The target is a PepSY domain-containing protein from Microvirga, and the sequence used here may be just one domain of it.

Target sequence: MTEGLTAAELLQRAHTLSQRLEGAGIWNQIRLFREDGITVLARVPGEYWEIDLLEDGTTDVEVFRTAGDLEDESSIERLISEFGEKPKH

The site lay mostly on the target's strands and the loops beside them. It offered aromatic side chains (F33, Y48, F64), an acidic stretch (E50, D52, D56, D60, E62) and several arginines, among them R31 and R43. The binder, a 70-residue minibinder, met this surface with its N-terminal loop and its first and third helices.

Starting binder: MYLSSEAVEHVAELRRKSVKILESPNAEEIYNELLMEVAEKTGGLSDSFLQQKAEAFVRRRKRYLARKAQ

A model of the two together, with the target as the first chain:
Amino acid sequence: MTEGLTAAELLQRAHTLSQRLEGAGIWNQIRLFREDGITVLARVPGEYWEIDLLEDGTTDVEVFRTAGDLEDESSIERLISEFGEKPKH
Amino acid sequence: MYLSSEAVEHVAELRRKSVKILESPNAEEIYNELLMEVAEKTGGLSDSFLQQKAEAFVRRRKRYLARKAQ
Repeated sequence: MTEGLTAAELLQRAHTLSQRLEGAGIWNQIRLFREDGITVLARVPGEYWEIDLLEDGTTDVEVFRTAGDLEDESSIERLISEFGEKPKH
Repeated sequence: MYLSSEAVEHVAELRRKSVKILESPNAEEIYNELLMEVAEKTGGLSDSFLQQKAEAFVRRRKRYLARKAQ
């Protein structure tokens, strides 16, 4: 049995989540993409998060890794070296 | 390093457009074209990030269609 949330309940959940993220110092935005719920976007170093709060009461979380963690001169040398070769992908 | 604000805006616009095609029989083809456009506009998005977005769309579409069938 699927029980739905009202638009007001979804917005309250998004607001609560956003406030928790703000309290933790995490950048976030509430976005209203039509018909699938409310999405909260967040970013932290190396990761971008898309959090869907859905009408059926579930929450879908998608995390995308954006960059490597290690930044030093050896990383630069590897990057330069790879410019002259075709990526394995 | 944080995903840039410019990149977030382009990726968010991609998501906005993607919601409109969830029921299209060609949704994955259309999404991949939109994703490539974002990659061109934004620059600096790794192949890994793009692959992650493409896989996430497939998974999200499957969930959406399953919910609609209930």

All structures and binding effects described here were predicted by computer, not measured.

Round 1 tried R63Y in helix 3 of the starting binder, and the modelled interaction became much weaker. R63 had formed a salt bridge with the target's D60, which a neutral tyrosine cannot do. The variant could not be placed reliably on the target, so blaming the lost charge is only an inference.

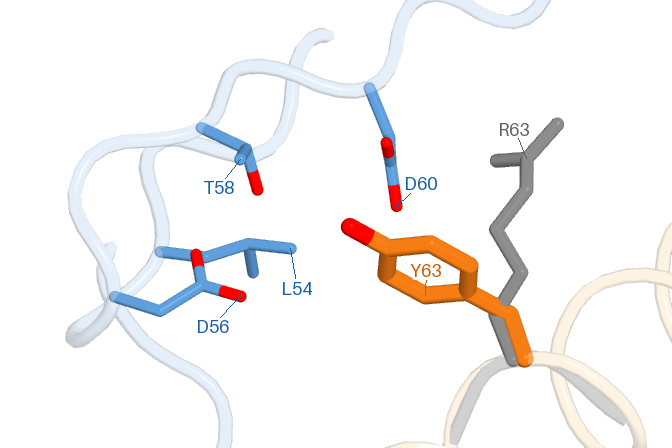
R63Y laid onto the earlier pose, with the old side chain gray, the new one orange and target residues L54, D56, T58 and D60 blue. These views use one predicted model apiece and draw its polar contacts as dashes; the text follows the consensus of the predictions, so the two can differ.

Round 2 tried S5D in helix 1, which made the modelled interaction much stronger. Serine had hydrogen-bonded to the target's R43, and aspartate turned that into a salt bridge, probably a better match for the positive side chain. The binder's V8 also gained contact with target R43 while losing Y48, and its V19 reached target R34. This variant became the current lead.

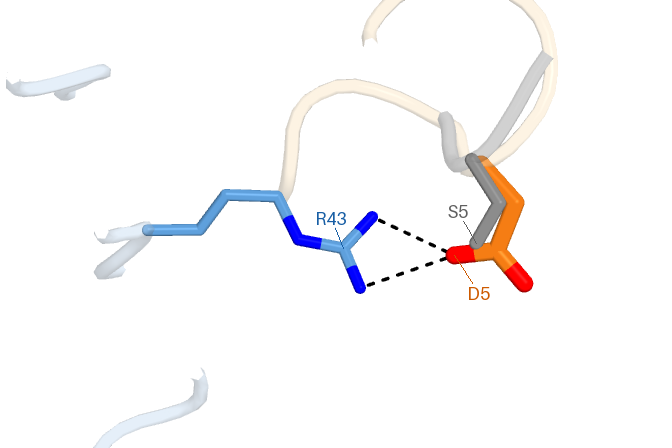
S5D beside the target's R43.

In round 3, the helix 1 substitution V11L strengthened the modelled interaction. Both side chains rested against the target's Y48, but the longer leucine may have covered the ring better. Binder V8 regained its contact with that ring, and binder S4 added a backbone hydrogen bond to target R43. The current lead now carried S5D and V11L.

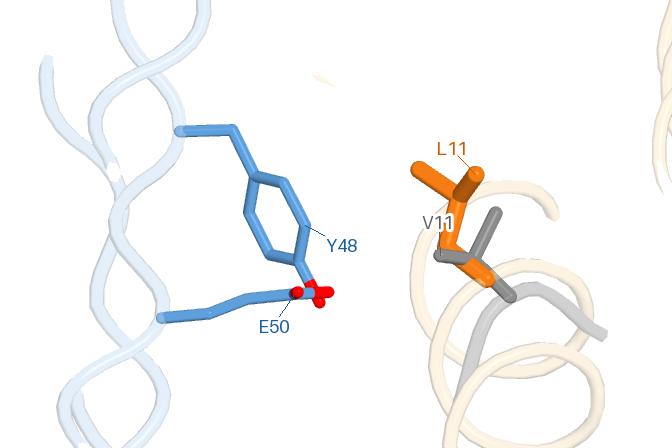
V11L with target residues Y48 and E50.

Round 4 introduced R15K in helix 1 and left the modelled interaction about as strong as before. Arginine had lain against target F33 and E50 and formed salt bridges with E50, D52 and E62. Lysine kept all but the E62 bridge and added contact with target T39, suggesting that either long, positive side chain could serve. The current lead kept arginine.

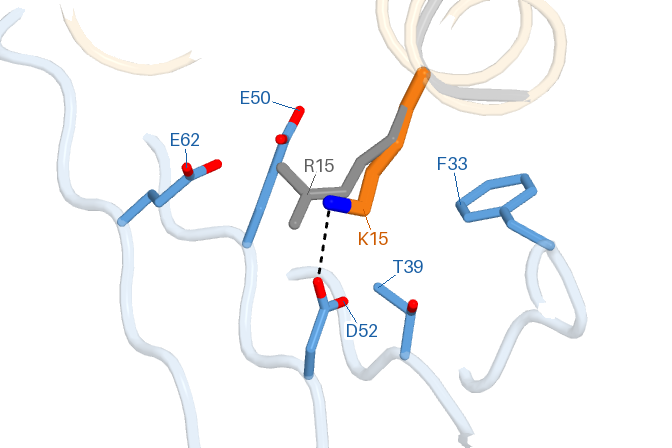
R15K among target residues F33, T39, E50, D52 and E62.

With F49W in helix 3, round 5 gave a far weaker modelled interaction. Phenylalanine had nestled against the target's Y48, F64 and T66, whereas tryptophan traded Y48 for R65. The larger ring may have nudged the binder out of register, since binder S4 lost its bond to target R43 and binder R63 its bridge to target E62.

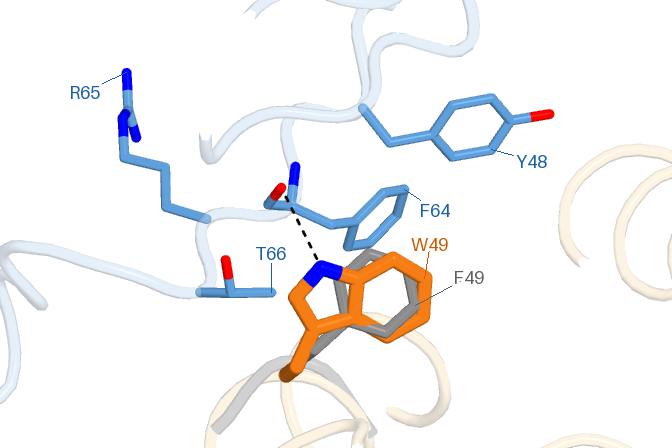
F49W with target Y48, F64, R65 and T66, the old binder laid onto the new pose.

Round 6 placed R16V in helix 1, and the modelled interaction weakened. Valine touched the target's F33 as arginine had, so the cost seemed to lie with its neighbours. Binder V8, R15 and V19 lost their contacts with target Y48, E62 and F33, respectively. A new salt bridge from binder R60 to target E50 apparently did not compensate.

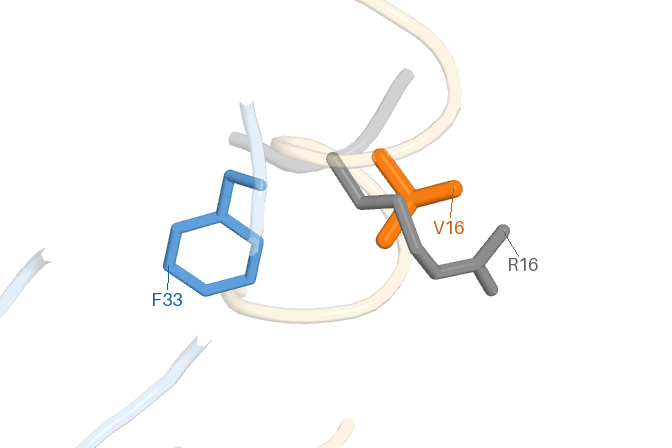
R16V next to the target's F33.

Round 7 tested M1V at the binder's N-terminus, with essentially no change in the modelled interaction. This residue hydrogen-bonded to the target's G46 from backbone to backbone, which plausibly made its side chain unimportant. Binder S4 and V8 lost contact with target R43 and Y48, respectively, at no evident cost. Methionine stayed.

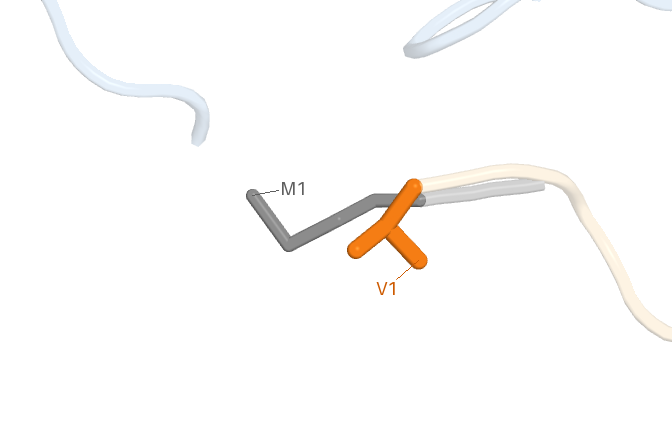
M1V, with no target residue close enough to be drawn.

In round 8, R15F weakened the modelled interaction sharply. Where arginine had paired with the target's E50, D52 and E62, phenylalanine found no lasting contact, and the binder shifted on the target. An uncharged ring presumably had little to offer those carboxylates.

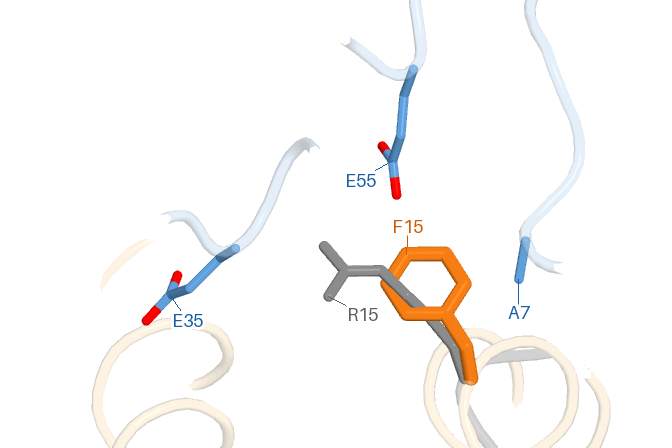
R15F with target A7, E35 and E55, the old binder laid onto the new pose.

Round 9 tried R15L, and the modelled interaction was much weaker than the current lead's. Leucine kept neither arginine's salt bridges nor any other stable contact. Binder S4 and V8 also came away from target R43, and V8 from target Y48. This suggested that the trouble in the previous round went beyond the bulk of a ring.

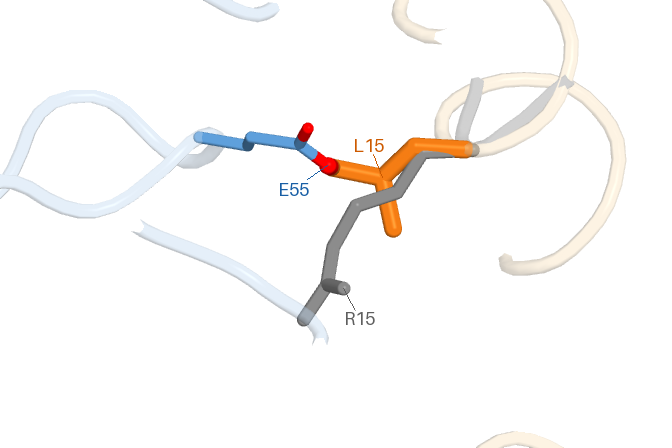
R15L with target E55, the old binder laid onto the new pose.

The substitution in round 10 was Y2W, in the N-terminal loop, and it gave a weaker modelled interaction. Tyrosine had lain along the target's R43, V44 and P45. Tryptophan kept R43 and P45 but missed V44, perhaps because its broader ring fitted this short stretch less closely.

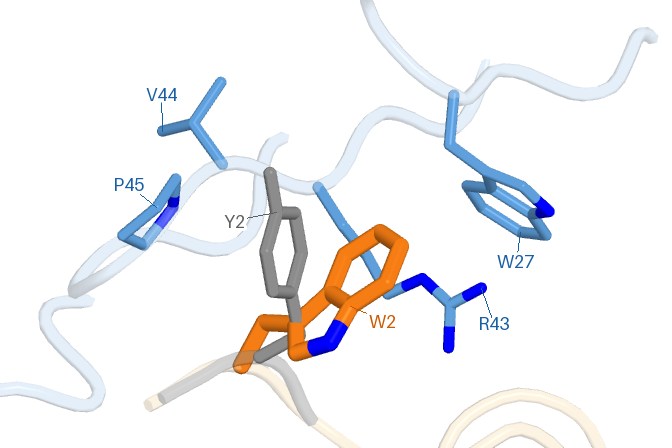
Y2W with target residues W27, R43, V44 and P45.

Round 11 brought R15M, and the modelled interaction grew far weaker. Methionine touched target F33, T39 and E50, just as lysine had, but could form no salt bridges. The binder moved, and its losses included the bridge from its R60 to target E62. The contrast with lysine pointed to charge as the missing ingredient.

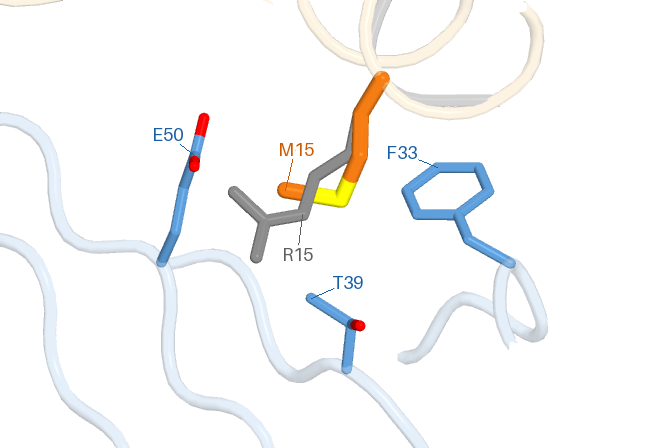
R15M with target F33, T39 and E50, the old binder laid onto the new pose.

After Y2L in round 12, the modelled interaction was about the same. Leucine preserved tyrosine's contacts with target R43, V44 and P45, although binder V8 slipped off R43. Covering the whole stretch therefore seemed to matter more than being aromatic. The substitution was not carried forward.

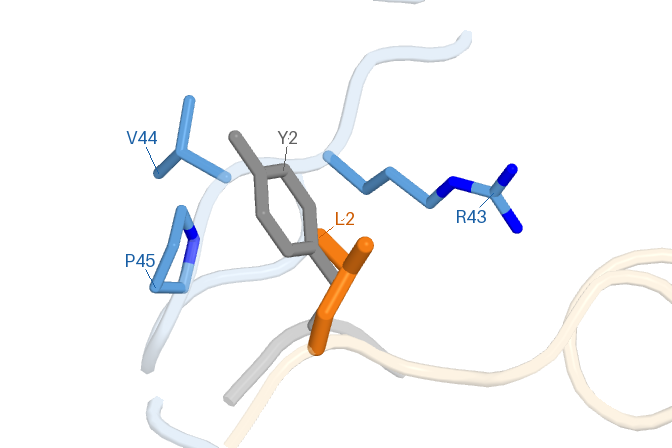
Y2L with target residues R43, V44 and P45.

Round 13 tested R15N, which weakened the modelled interaction. Asparagine stayed against target F33 and hydrogen-bonded to E50, but arginine's salt bridges were gone. Elsewhere, binder R59 replaced R60 as a partner of target E62. The loss was smaller than with the hydrophobic replacements, possibly because a polar amide could partly satisfy the acidic surface.

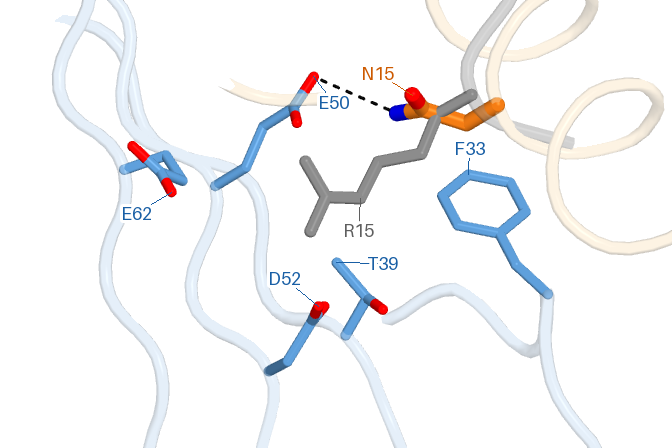
R15N among target residues F33, T39, E50, D52 and E62.

In round 14, V19L in helix 1 made the modelled interaction weaker. Leucine touched the target's F33 and R34 as valine had, and the only loss was some distant packing between binder R63 and target D60. The contacts did not readily explain this result.

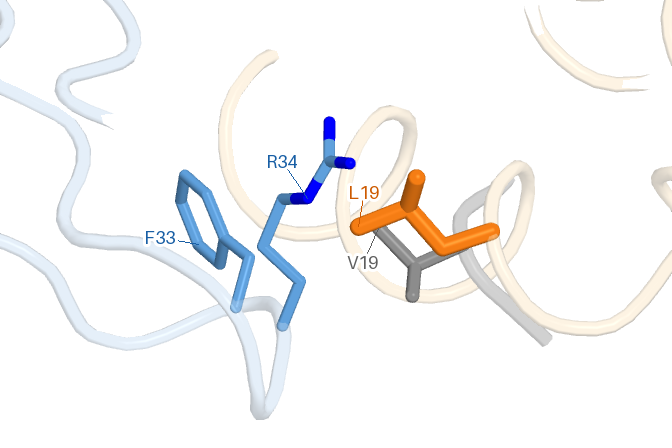
V19L beside the target's F33 and R34.

Round 15 put Q52Y into helix 3, and a much weaker modelled interaction followed. Glutamine had rested on target F64 and R65 while hydrogen-bonding to the backbone of R65. No trustworthy arrangement of the complex emerged with tyrosine, whose rigid ring may have been unable to fit the space or reproduce that bond.

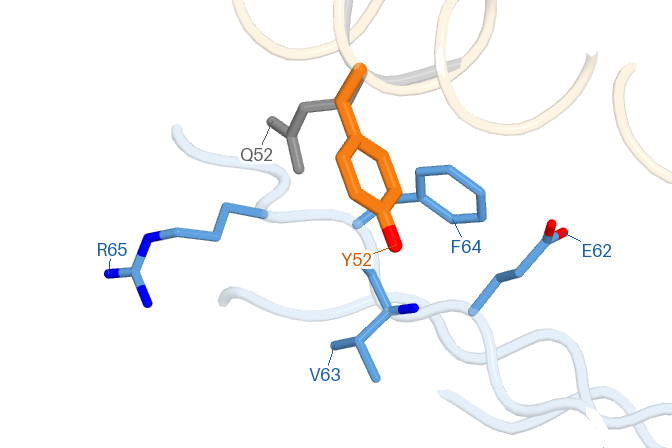
Q52Y laid onto the earlier pose, with target E62, V63, F64 and R65.

Round 16 tried L11E in helix 1, greatly weakening the modelled interaction. Leucine's contact with target Y48 disappeared, and the new carboxylate sat near the target's E50, where repulsion was likely. Binder D47 gained a backbone hydrogen bond to target D69, but this also brought like charges together, while binder S4 and V8 lost hold of target R43.

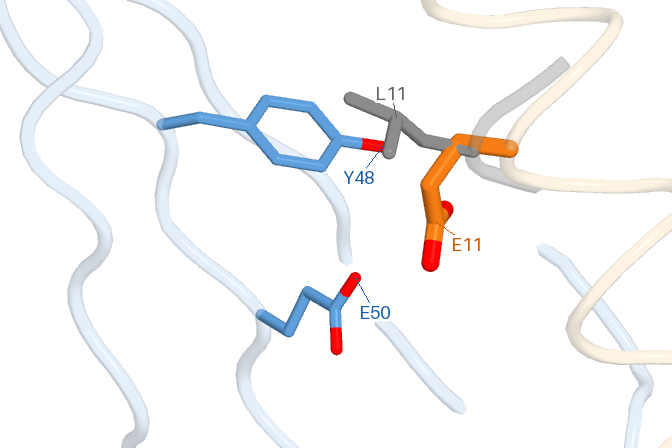
L11E with target residues Y48 and E50.

With R67N near the end of helix 3, the modelled interaction got weaker in round 17. Arginine had bridged to the target's D56 and D60 and hydrogen-bonded to T58, whereas the shorter, neutral asparagine made no persistent contact. Those bonds apparently outweighed arginine's unfavorable closeness to the target's R34.

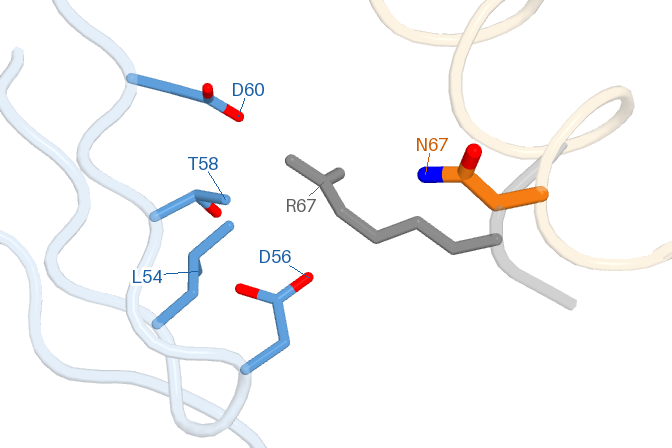
R67N with target residues L54, D56, T58 and D60.

Round 18 tested Q52V, and the modelled interaction weakened. Valine still touched target F64 but lost both the packing against R65 and the hydrogen bond to its backbone. Together with the tyrosine result, this suggested that the position suited a slender side chain with a polar tip.

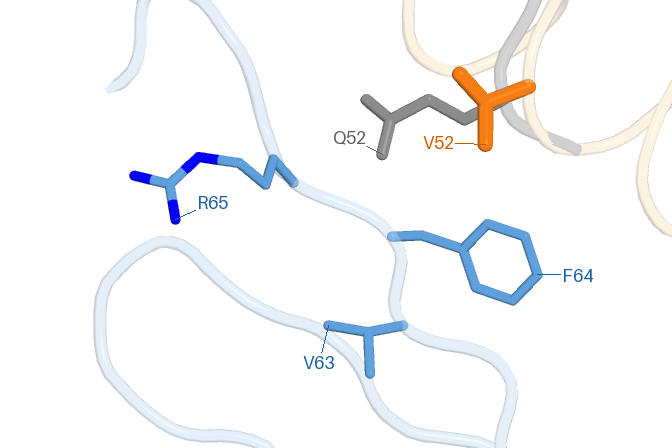
Q52V with target residues V63, F64 and R65.

The best design overall was the lead from round 3, carrying S5D and V11L, and its modelled interaction was much stronger than the starting binder's.

Final binder: MYLSDEAVEHLAELRRKSVKILESPNAEEIYNELLMEVAEKTGGLSDSFLQQKAEAFVRRRKRYLARKAQ

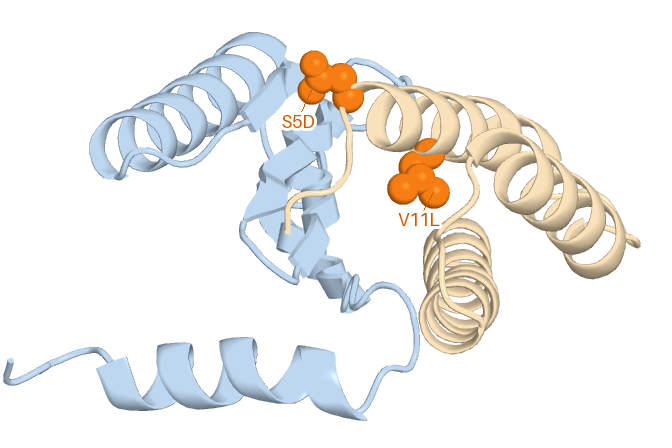
The whole final complex, with the target pale blue, the binder pale orange and the side chains from S5D and V11L as orange spheres.

Against this target, the predictions favored matching charges. Binder position 15 did best with arginine or lysine facing target E50 and D52, and arginines at 63 and 67 suited the acidic region around target D60. Aspartate at 5 complemented target R43. Among the packing positions, they favored leucine at 11 on target Y48, phenylalanine at 49 against Y48 and F64, and glutamine at 52 reaching the target's R65 backbone. Arginine at 16 and valine at 19 were preferred beside target F33, while position 2 accepted tyrosine or leucine and position 1 methionine or valine.

The predictions argued against neutral replacements at binder positions 15, 63 and 67, particularly hydrophobic ones at 15, and against a negative charge at 11. They also disfavored shortening glutamine 52 to valine, and adding bulk with tryptophan at 2 or 49, leucine at 19 or tyrosine at 52.